The target was a DUF1491 family protein from Rhodospirillales.

Target sequence: MDSVSWDEERIASHVWIMAGIRSSNQRGIPAMLRHRGEAMSGLLLLKIALLDGTARAYTQQRDLDGRLGWMGVPRDEALPEPEIEAYLERTLARDPDLWLVEVEDPQGRNPFAETALG

Starting nanobody, numbered sequentially along the chain: QVQLVESGGGLVQAGDSLRLSCAASGRTFSTFVMGWFRQALGKEREFVAVIVVAIGTTYYTDSVKGRFTISRDNAKNTVYLQMNSLKPEDTAVYYCARFALPGGNTRLSPSNVDYWGQGTQVTVSS

Folding the sequences together gives this model.
Amino acid sequence: MDSVSWDEERIASHVWIMAGIRSSNQRGIPAMLRHRGEAMSGLLLLKIALLDGTARAYTQQRDLDGRLGWMGVPRDEALPEPEIEAYLERTLARDPDLWLVEVEDPQGRNPFAETALG
Amino acid sequence: QVQLVESGGGLVQAGDSLRLSCAASGRTFSTFVMGWFRQALGKEREFVAVIVVAIGTTYYTDSVKGRFTISRDNAKNTVYLQMNSLKPEDTAVYYCARFALPGGNTRLSPSNVDYWGQGTQVTVSS
């Protein structure tokens, strides 16, 4: 790469993810960083433990317009926690640039997502 | 539904100060980036200033650094833009903006904004 013009007006992953963890804990939704990914561009892999032996997981994906969205993984549903953990482990092994955050919430709230709008 | 309501715009003279407010209503997450964009007549909407709400980190476009200060009152769910030493080139409609998912090295551009306010006019006469 000869030259790349960098846009200084960007939000780094480490800034947003650490803000999200802090905010979740301040709201009473325990959140913890399990794996530190790539500081600038690393995307978030999120586990939500439902505290009933099941969990949901989400990954971020960019759409065709470059906007980040959430995708339920491996499927968009609550699954047995060991199944979720096996998926997370395989996924991080393939892409260690991902960040892994775990939250505990029986209601399954994603503290990094916007509230659903009508 | 998230609603953003700006206030504080007006007509001022060069060198004056003005303070804009943006109140967010509805359910919100404090992990968001909020701030201000502006659009001068005949120009594209451009980034002015944003704040990462939970941790207070701020970003400013170069033309306003040292003159504008963004802040937030978490109790009121309100973001402020203090604009000092105003210049005629600051004349624009100022829009409150909110980024719901700013991570992943997201560019501070209009196409990445999730919610816009209605805009408030700031006019700076010489």
């Amino acid at each position: 790469m000869d030259s790349v013009s960098w846009d200084e007006e960007r939000i780094a992953s480490h800034v947003w993810i650490m803000a999200g963890i802090r905010s979740s804990n301040q709201r009473g939704i325990p959140a913890m960083l399990r794996h530190r990914g790539e500081a600038m561009s690393g995307l978030l892999l999120l586990k939500i433990a439902l505290l009933d032996g099941t969990a949901r997981a989400y990954t971020q994906q960019r759409d065709l317009d470059g906007r980040l969205g959430w995708m339920g993984v491996p499927r968009d549903e609550a699954l047995p926690e060991p199944e979720i953990e096996a998926y997370l482990e395989r996924t991080l092994a393939r892409d260690p640039d991902l960040w892994l955050v775990e939250v505990e919430d029986p209601q399954g709230r994603n503290p990094f997502a916007e509230t659903a709008l009508g | 539904q998230v609603q953003l309501v700006e206030s504080g715009g007006g007509l001022v003279q060069a060198g004056d100060s003005l303070r804009l407010s943006c109140a967010a209503s509805g359910r919100t997450f404090s992990t968001f980036v909020m701030g201000w964009f502006r659009q001068a007549l005949g120009k594209e909407r451009e980034f002015v200033a944003v704040i990462v709400v939970a941790i207070g980190t701020t970003y400013y476009t170069d033309s306003v650094k040292g003159r504008f200060t963004i802040s937030r009152d978490n109790a009121k769910n309100t973001v402020y833009l203090q604009m000092n030493s105003l210049k005629p080139e600051d004349t624009a409609v100022y829009y409150c903006a909110r980024f719901a998912l700013p991570g992943g090295n997201t560019r501070l551009s209009p196409s990445n904004v999730d919610y816009w306010g209605q805009g408030t006019q700031v006019t700076v006469s010489s």

All structures and binding effects here were model predictions, and experiments might show otherwise.

Our model suggested that F32I+I55L enhanced recognition of the target. In CDR2, I55 had rested against target A19, while L55 reached both V15 and A19, a helical turn apart. In CDR1, F32 had lacked a steady partner, and I32 only grazed target W16, A19, G20 and F112. Leucine may have fitted the nonpolar helix face better, but neither edit was tested alone. Both entered the working design.

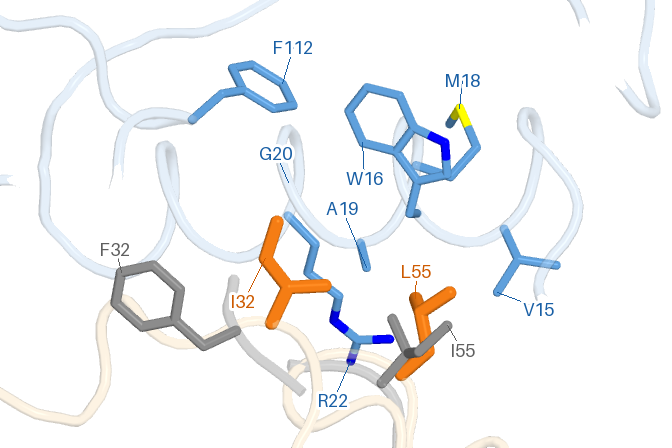
F32I+I55L near target V15, W16, A19 and F112, with old side chains in gray, new ones in orange and target residues in blue. Dashes in these pictures mark polar contacts in a single prediction; the description keeps to bonds found in a majority of the models.

With variant T106Q, predicted target binding diminished. This CDR3 position made a backbone-to-backbone hydrogen bond with target I11 before and after the edit, and binder R107 gained packing against target R10. The contacts did not explain the decline, though β-branched threonine may have favored the extended backbone that such pairing needs. T106 stayed.

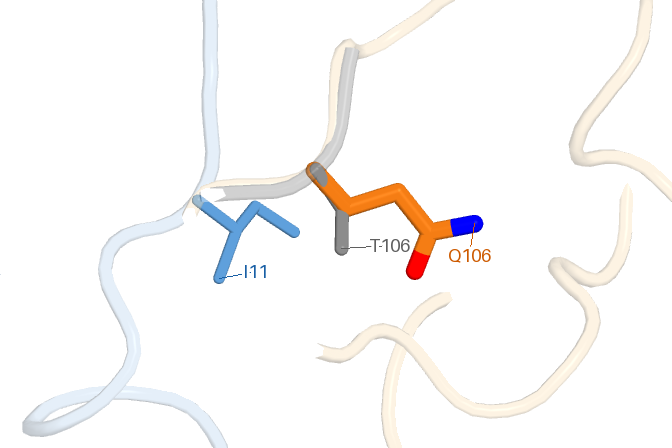
T106Q beside target I11.

According to the prediction, R107N made the binder worse at holding the target. R107 in CDR3 had formed a salt bridge with target E8, despite lying near the positive R10. The shorter, neutral asparagine only brushed target E8, E9 and R10, and binder G104 lost its backbone hydrogen bond to target S13. The salt bridge was probably worth more than relief from repulsion, and R107 was retained.

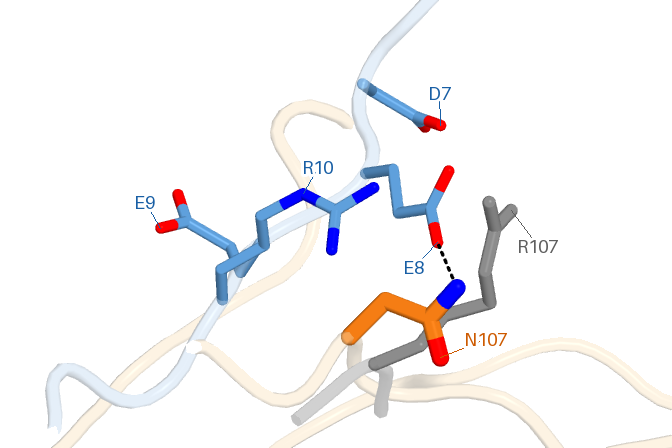
R107N with target D7, E8, E9 and R10.

Predicted binding with L55F worsened sharply. Leucine had lain against target V15 and A19, whereas phenylalanine left the binder without a reliable placement. A rigid ring may have been too bulky for this spot on the helix. The edit was dropped.

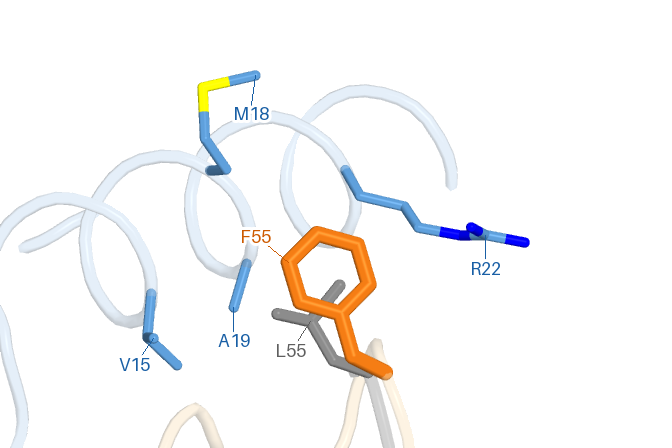
L55F beside target V15, M18, A19 and R22.

Our model suggested that L55Y greatly hindered recognition of the target. Again, no dependable complex emerged once the leucine against target V15 and A19 was replaced. Adding a hydroxyl to the ring did not rescue it, consistent with a site suited to an aliphatic side chain. L55 stayed.

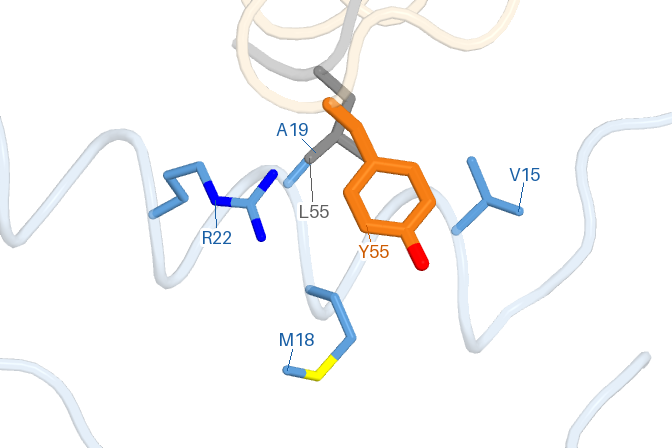
L55Y beside target V15, M18, A19 and R22.

Variant T106Y showed diminished target binding in the model. Tyrosine kept the backbone hydrogen bond with target I11 and added packing against it, so its contacts offered no reason for the loss. Like glutamine, it lacked threonine's β-branch, again hinting at a role in loop shape. The working design was unchanged.

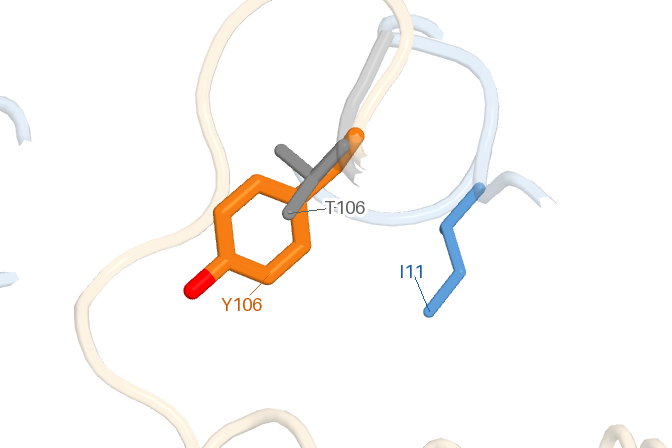
T106Y beside target I11.

According to the prediction, P102M+N105Y made the binder about as good at holding the target as before. In CDR3, M102 kept proline's contact with target W16 and added packing against I11 and a backbone hydrogen bond to Q60. Y105 extended asparagine's contacts with target R10, M40 and S41 to I11 and A12, but lost the backbone hydrogen bond to R10. Binder R107 also lost its salt bridge with target E8. Gains and losses may have cancelled, and neither edit was kept.

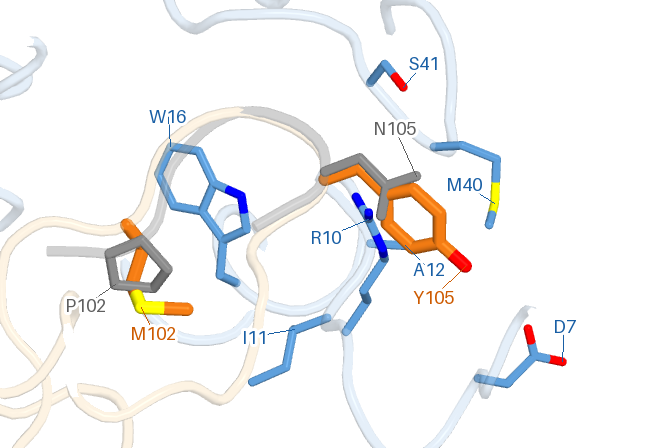
P102M+N105Y among target R10, I11, A12, W16, M40 and S41.

Computed binding with Y59G+L108V worsened. Y59 in CDR2 had leaned on target I11, while glycine only skimmed target W6. In CDR3, V108 preserved leucine's backbone hydrogen bond with target E9 and its packing against E9 and I11. The salt bridge from binder R107 to target E8 disappeared. Less nonpolar cover around target I11 was a plausible cause, but the edits could not be separated, and both were discarded.

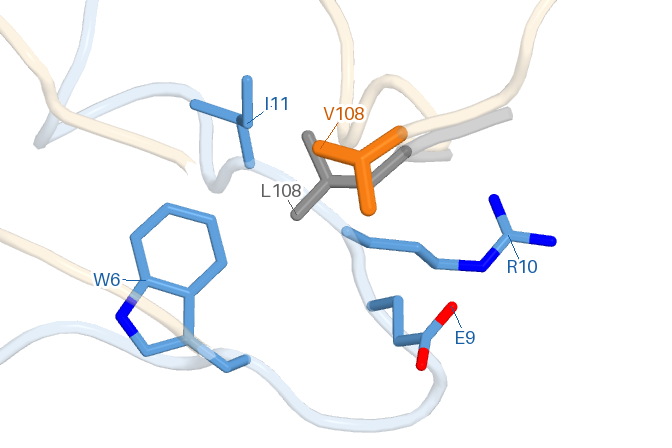
L108V with target W6, E9, R10 and I11.

Our model suggested that L108F enhanced recognition of the target. Phenylalanine kept the backbone bond with target E9 and the packing against E9 and I11, and also reached R10. The binder shifted, bringing its T57 onto target V15 and its L101 onto target I11, with a backbone hydrogen bond from L101 to target W16. In exchange, binder V33 and A54 left target I11 and S23, respectively, and binder R98 lost its salt bridge with target E114. The broad ring probably covered this stretch better, although the rearrangement may also have contributed. L108F joined the working design.

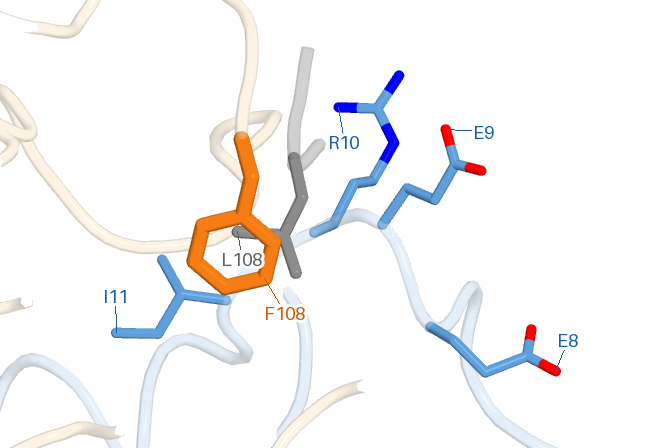
L108F with target E8, E9, R10 and I11.

With variant L101P, predicted target binding diminished. This CDR3 residue gave up its packing against target I11 and its backbone hydrogen bond to W16, and merely grazed F112 and A113. The binder moved, gaining CDR1 contacts with target R27, A113 and E114 while losing CDR2 contacts with target V15, M18 and R22. Proline's short reach and constrained backbone may have reshaped the loop. L101 stayed.

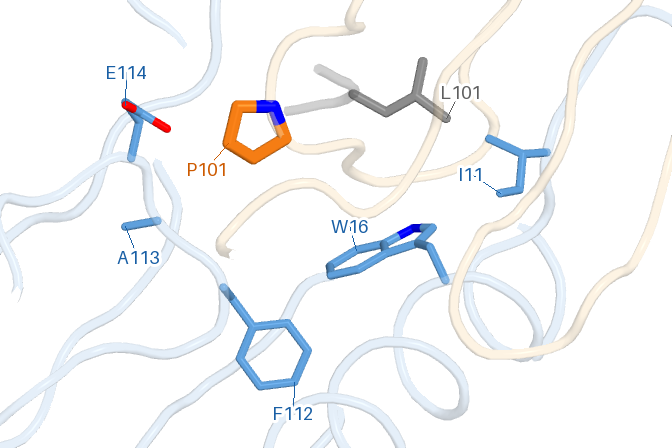
L101P near target I11, W16, F112 and A113.

According to the prediction, G104A made the binder much worse at holding the target. G104 in CDR3 had sat lightly against target I11, A12, S13 and W16. Alanine instead met target S41 in a shifted complex. Binder A54 lost its backbone hydrogen bond to target R22, and binder T57 and L101 came off target V15 and I11. The loop probably needed glycine's small size or backbone freedom, and the edit was rejected.

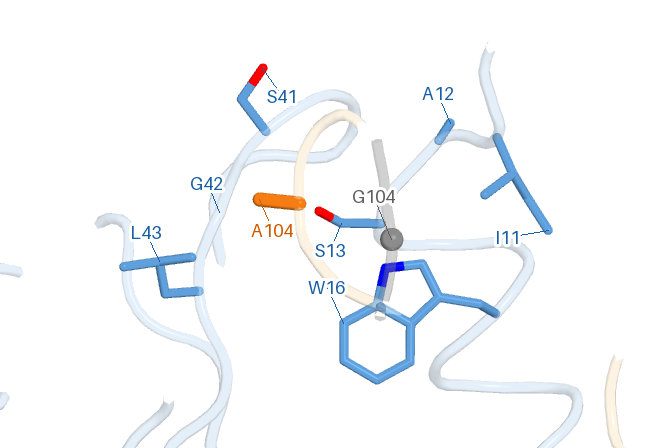
G104A among target I11, A12, S13, W16 and S41.

Modelled binding with S30R worsened greatly. S30 in CDR1 had no stable partner, and arginine made only glancing contact with target S23 and R27. Binder P102 gained packing against target W16, but binder A54, T57 and L101 lost their respective contacts with target R22, V15 and I11. A long, positive side chain near target R27 may have disturbed the fit. S30 was retained.

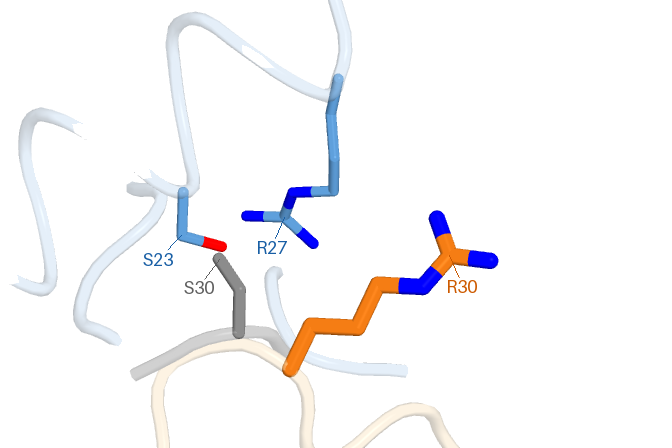
S30R near target S23 and R27, with the old binder laid onto the new pose.

Our model suggested that L55T+F99W severely hindered recognition of the target. L55 had by then covered target V15, M18, A19 and R22, while F99 in CDR3 had scarcely reached target T115. The variant could not be placed with confidence. A smaller, polar threonine may have uncovered the helix, or the larger tryptophan may have disrupted CDR3. Neither edit was carried forward.

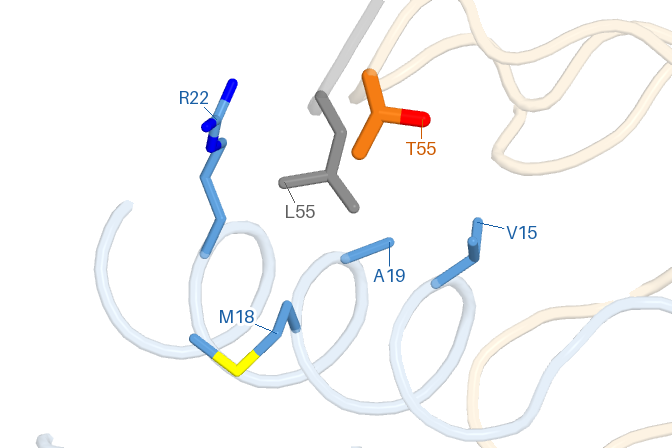
L55T beside target V15, M18, A19 and R22.

Variant T31I+R98N had diminished target binding in the prediction. Neither position, in CDR1 and CDR3 respectively, touched the target consistently before or after, so the effect seemed indirect. Binder D114 gained a salt bridge with target R67, and binder L101 traded target I11 for A113. Meanwhile, the backbone hydrogen bonds from binder A54 and L101 to target R22 and W16 were lost. Both edits were set aside.

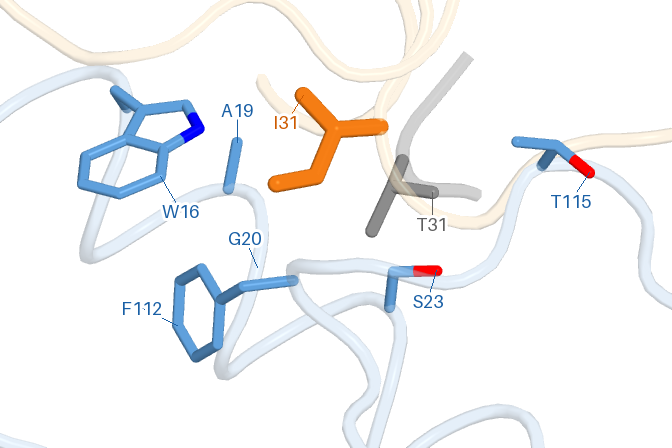
T31I with target W16, A19, S23, F112 and T115.

According to the prediction, L55P+D114T made the binder far worse at holding the target. Proline retained none of leucine's packing against target V15, M18, A19 and R22. In CDR3, D114 had lacked a steady contact, and T114 only brushed target R67 and E114. The binder shifted, settling CDR1 against target F112, A113 and E114 as binder A54 and L101 lost their backbone bonds to target R22 and W16. Losing leucine was the likelier cause, though it was not isolated. The pair was dropped.

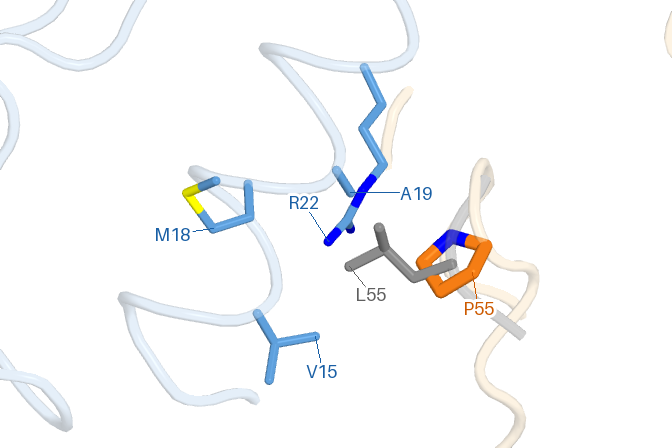
L55P beside target V15, M18, A19 and R22.

Predicted binding with R107G worsened sharply. In the working design, arginine had formed salt bridges with target D7 and E9 and lain along R10. With glycine, the model found no convincing bound arrangement. As with R107N, losing the positive charge beside this acidic stretch probably mattered, and glycine may also have loosened the loop. R107 stayed.

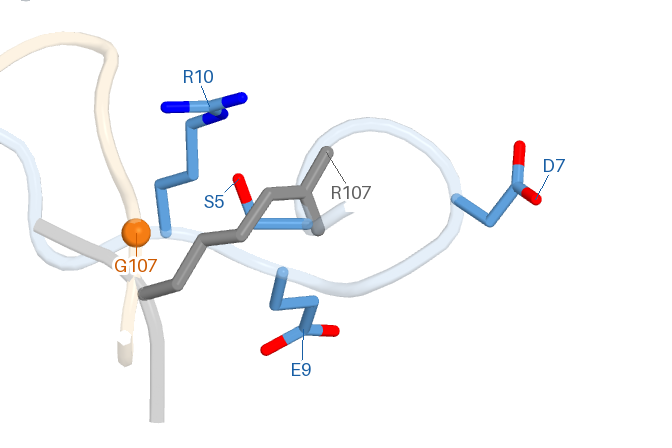
R107G with target S5, D7, E9 and R10.

Our model suggested that A54N enhanced recognition of the target. In CDR2, asparagine preserved alanine's packing against target A19 and R22 and its backbone hydrogen bond to R22. Its amide added a hydrogen bond to the backbone of target A19, which a methyl group could not supply. That bond plausibly outweighed the loss of packing between binder N105 and target W6. A54N joined the working design.

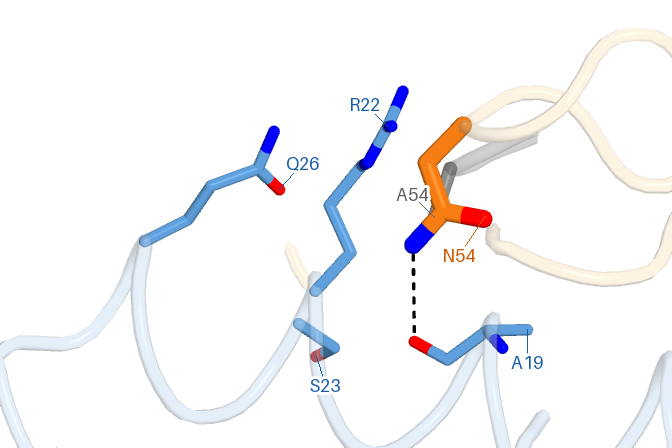
A54N beside target A19, R22, S23 and Q26.

With variant L55D+G104V, predicted target binding diminished greatly. L55 had covered target V15, M18 and A19, and G104 had lightly touched target I11, A12, S13, W16, R62 and L68. No trustworthy complex remained. Aspartate brought charge to a nonpolar patch, and valine added bulk where even alanine had fared badly, so either could have been responsible. Neither was kept.

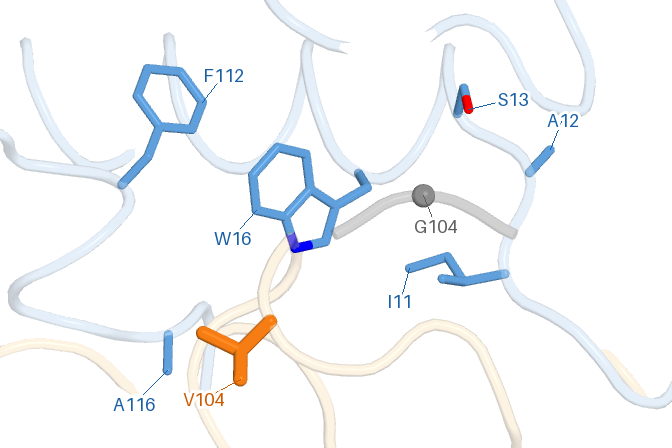
G104V among target I11, A12, S13 and W16, with the variant laid onto the earlier design's pose.

The best design overall carried F32I+A54N+I55L+L108F. It was predicted to bind far better than the starting nanobody, with a confidently modelled interface.

Final sequence: QVQLVESGGGLVQAGDSLRLSCAASGRTFSTIVMGWFRQALGKEREFVAVIVVNLGTTYYTDSVKGRFTISRDNAKNTVYLQMNSLKPEDTAVYYCARFALPGGNTRFSPSNVDYWGQGTQVTVSS

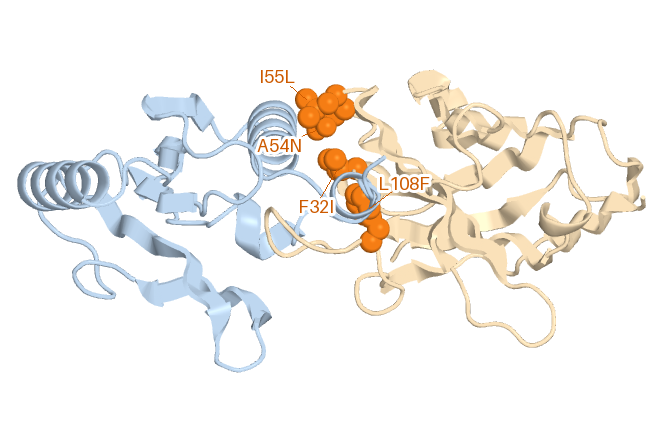
The whole final complex, with the target in pale blue, the binder in pale orange and side chains that differ from the start as orange spheres.

Taken together, the predictions favored a binder that held two neighboring parts of the target. On the helix bearing target V15, M18, A19 and R22, they favored an aliphatic leucine at binder position 55, supported by V52 and T57, and a hydrogen-bonding asparagine at 54. Along target E8 to I11, they favored backbone pairing through binder N105, T106 and F108, with threonine at 106, a positive arginine at 107 and an aromatic ring at 108. Binder Y59 and L101 added nonpolar cover on target I11, and position 104 fared best as glycine. The predictions disfavored aromatic rings at binder position 55, glutamine or tyrosine at 106, loss of charge at 107, added bulk at 104, proline at 101 and arginine at 30. Threonine, proline and aspartate at 55 also looked worth avoiding, although each was tried only alongside another edit.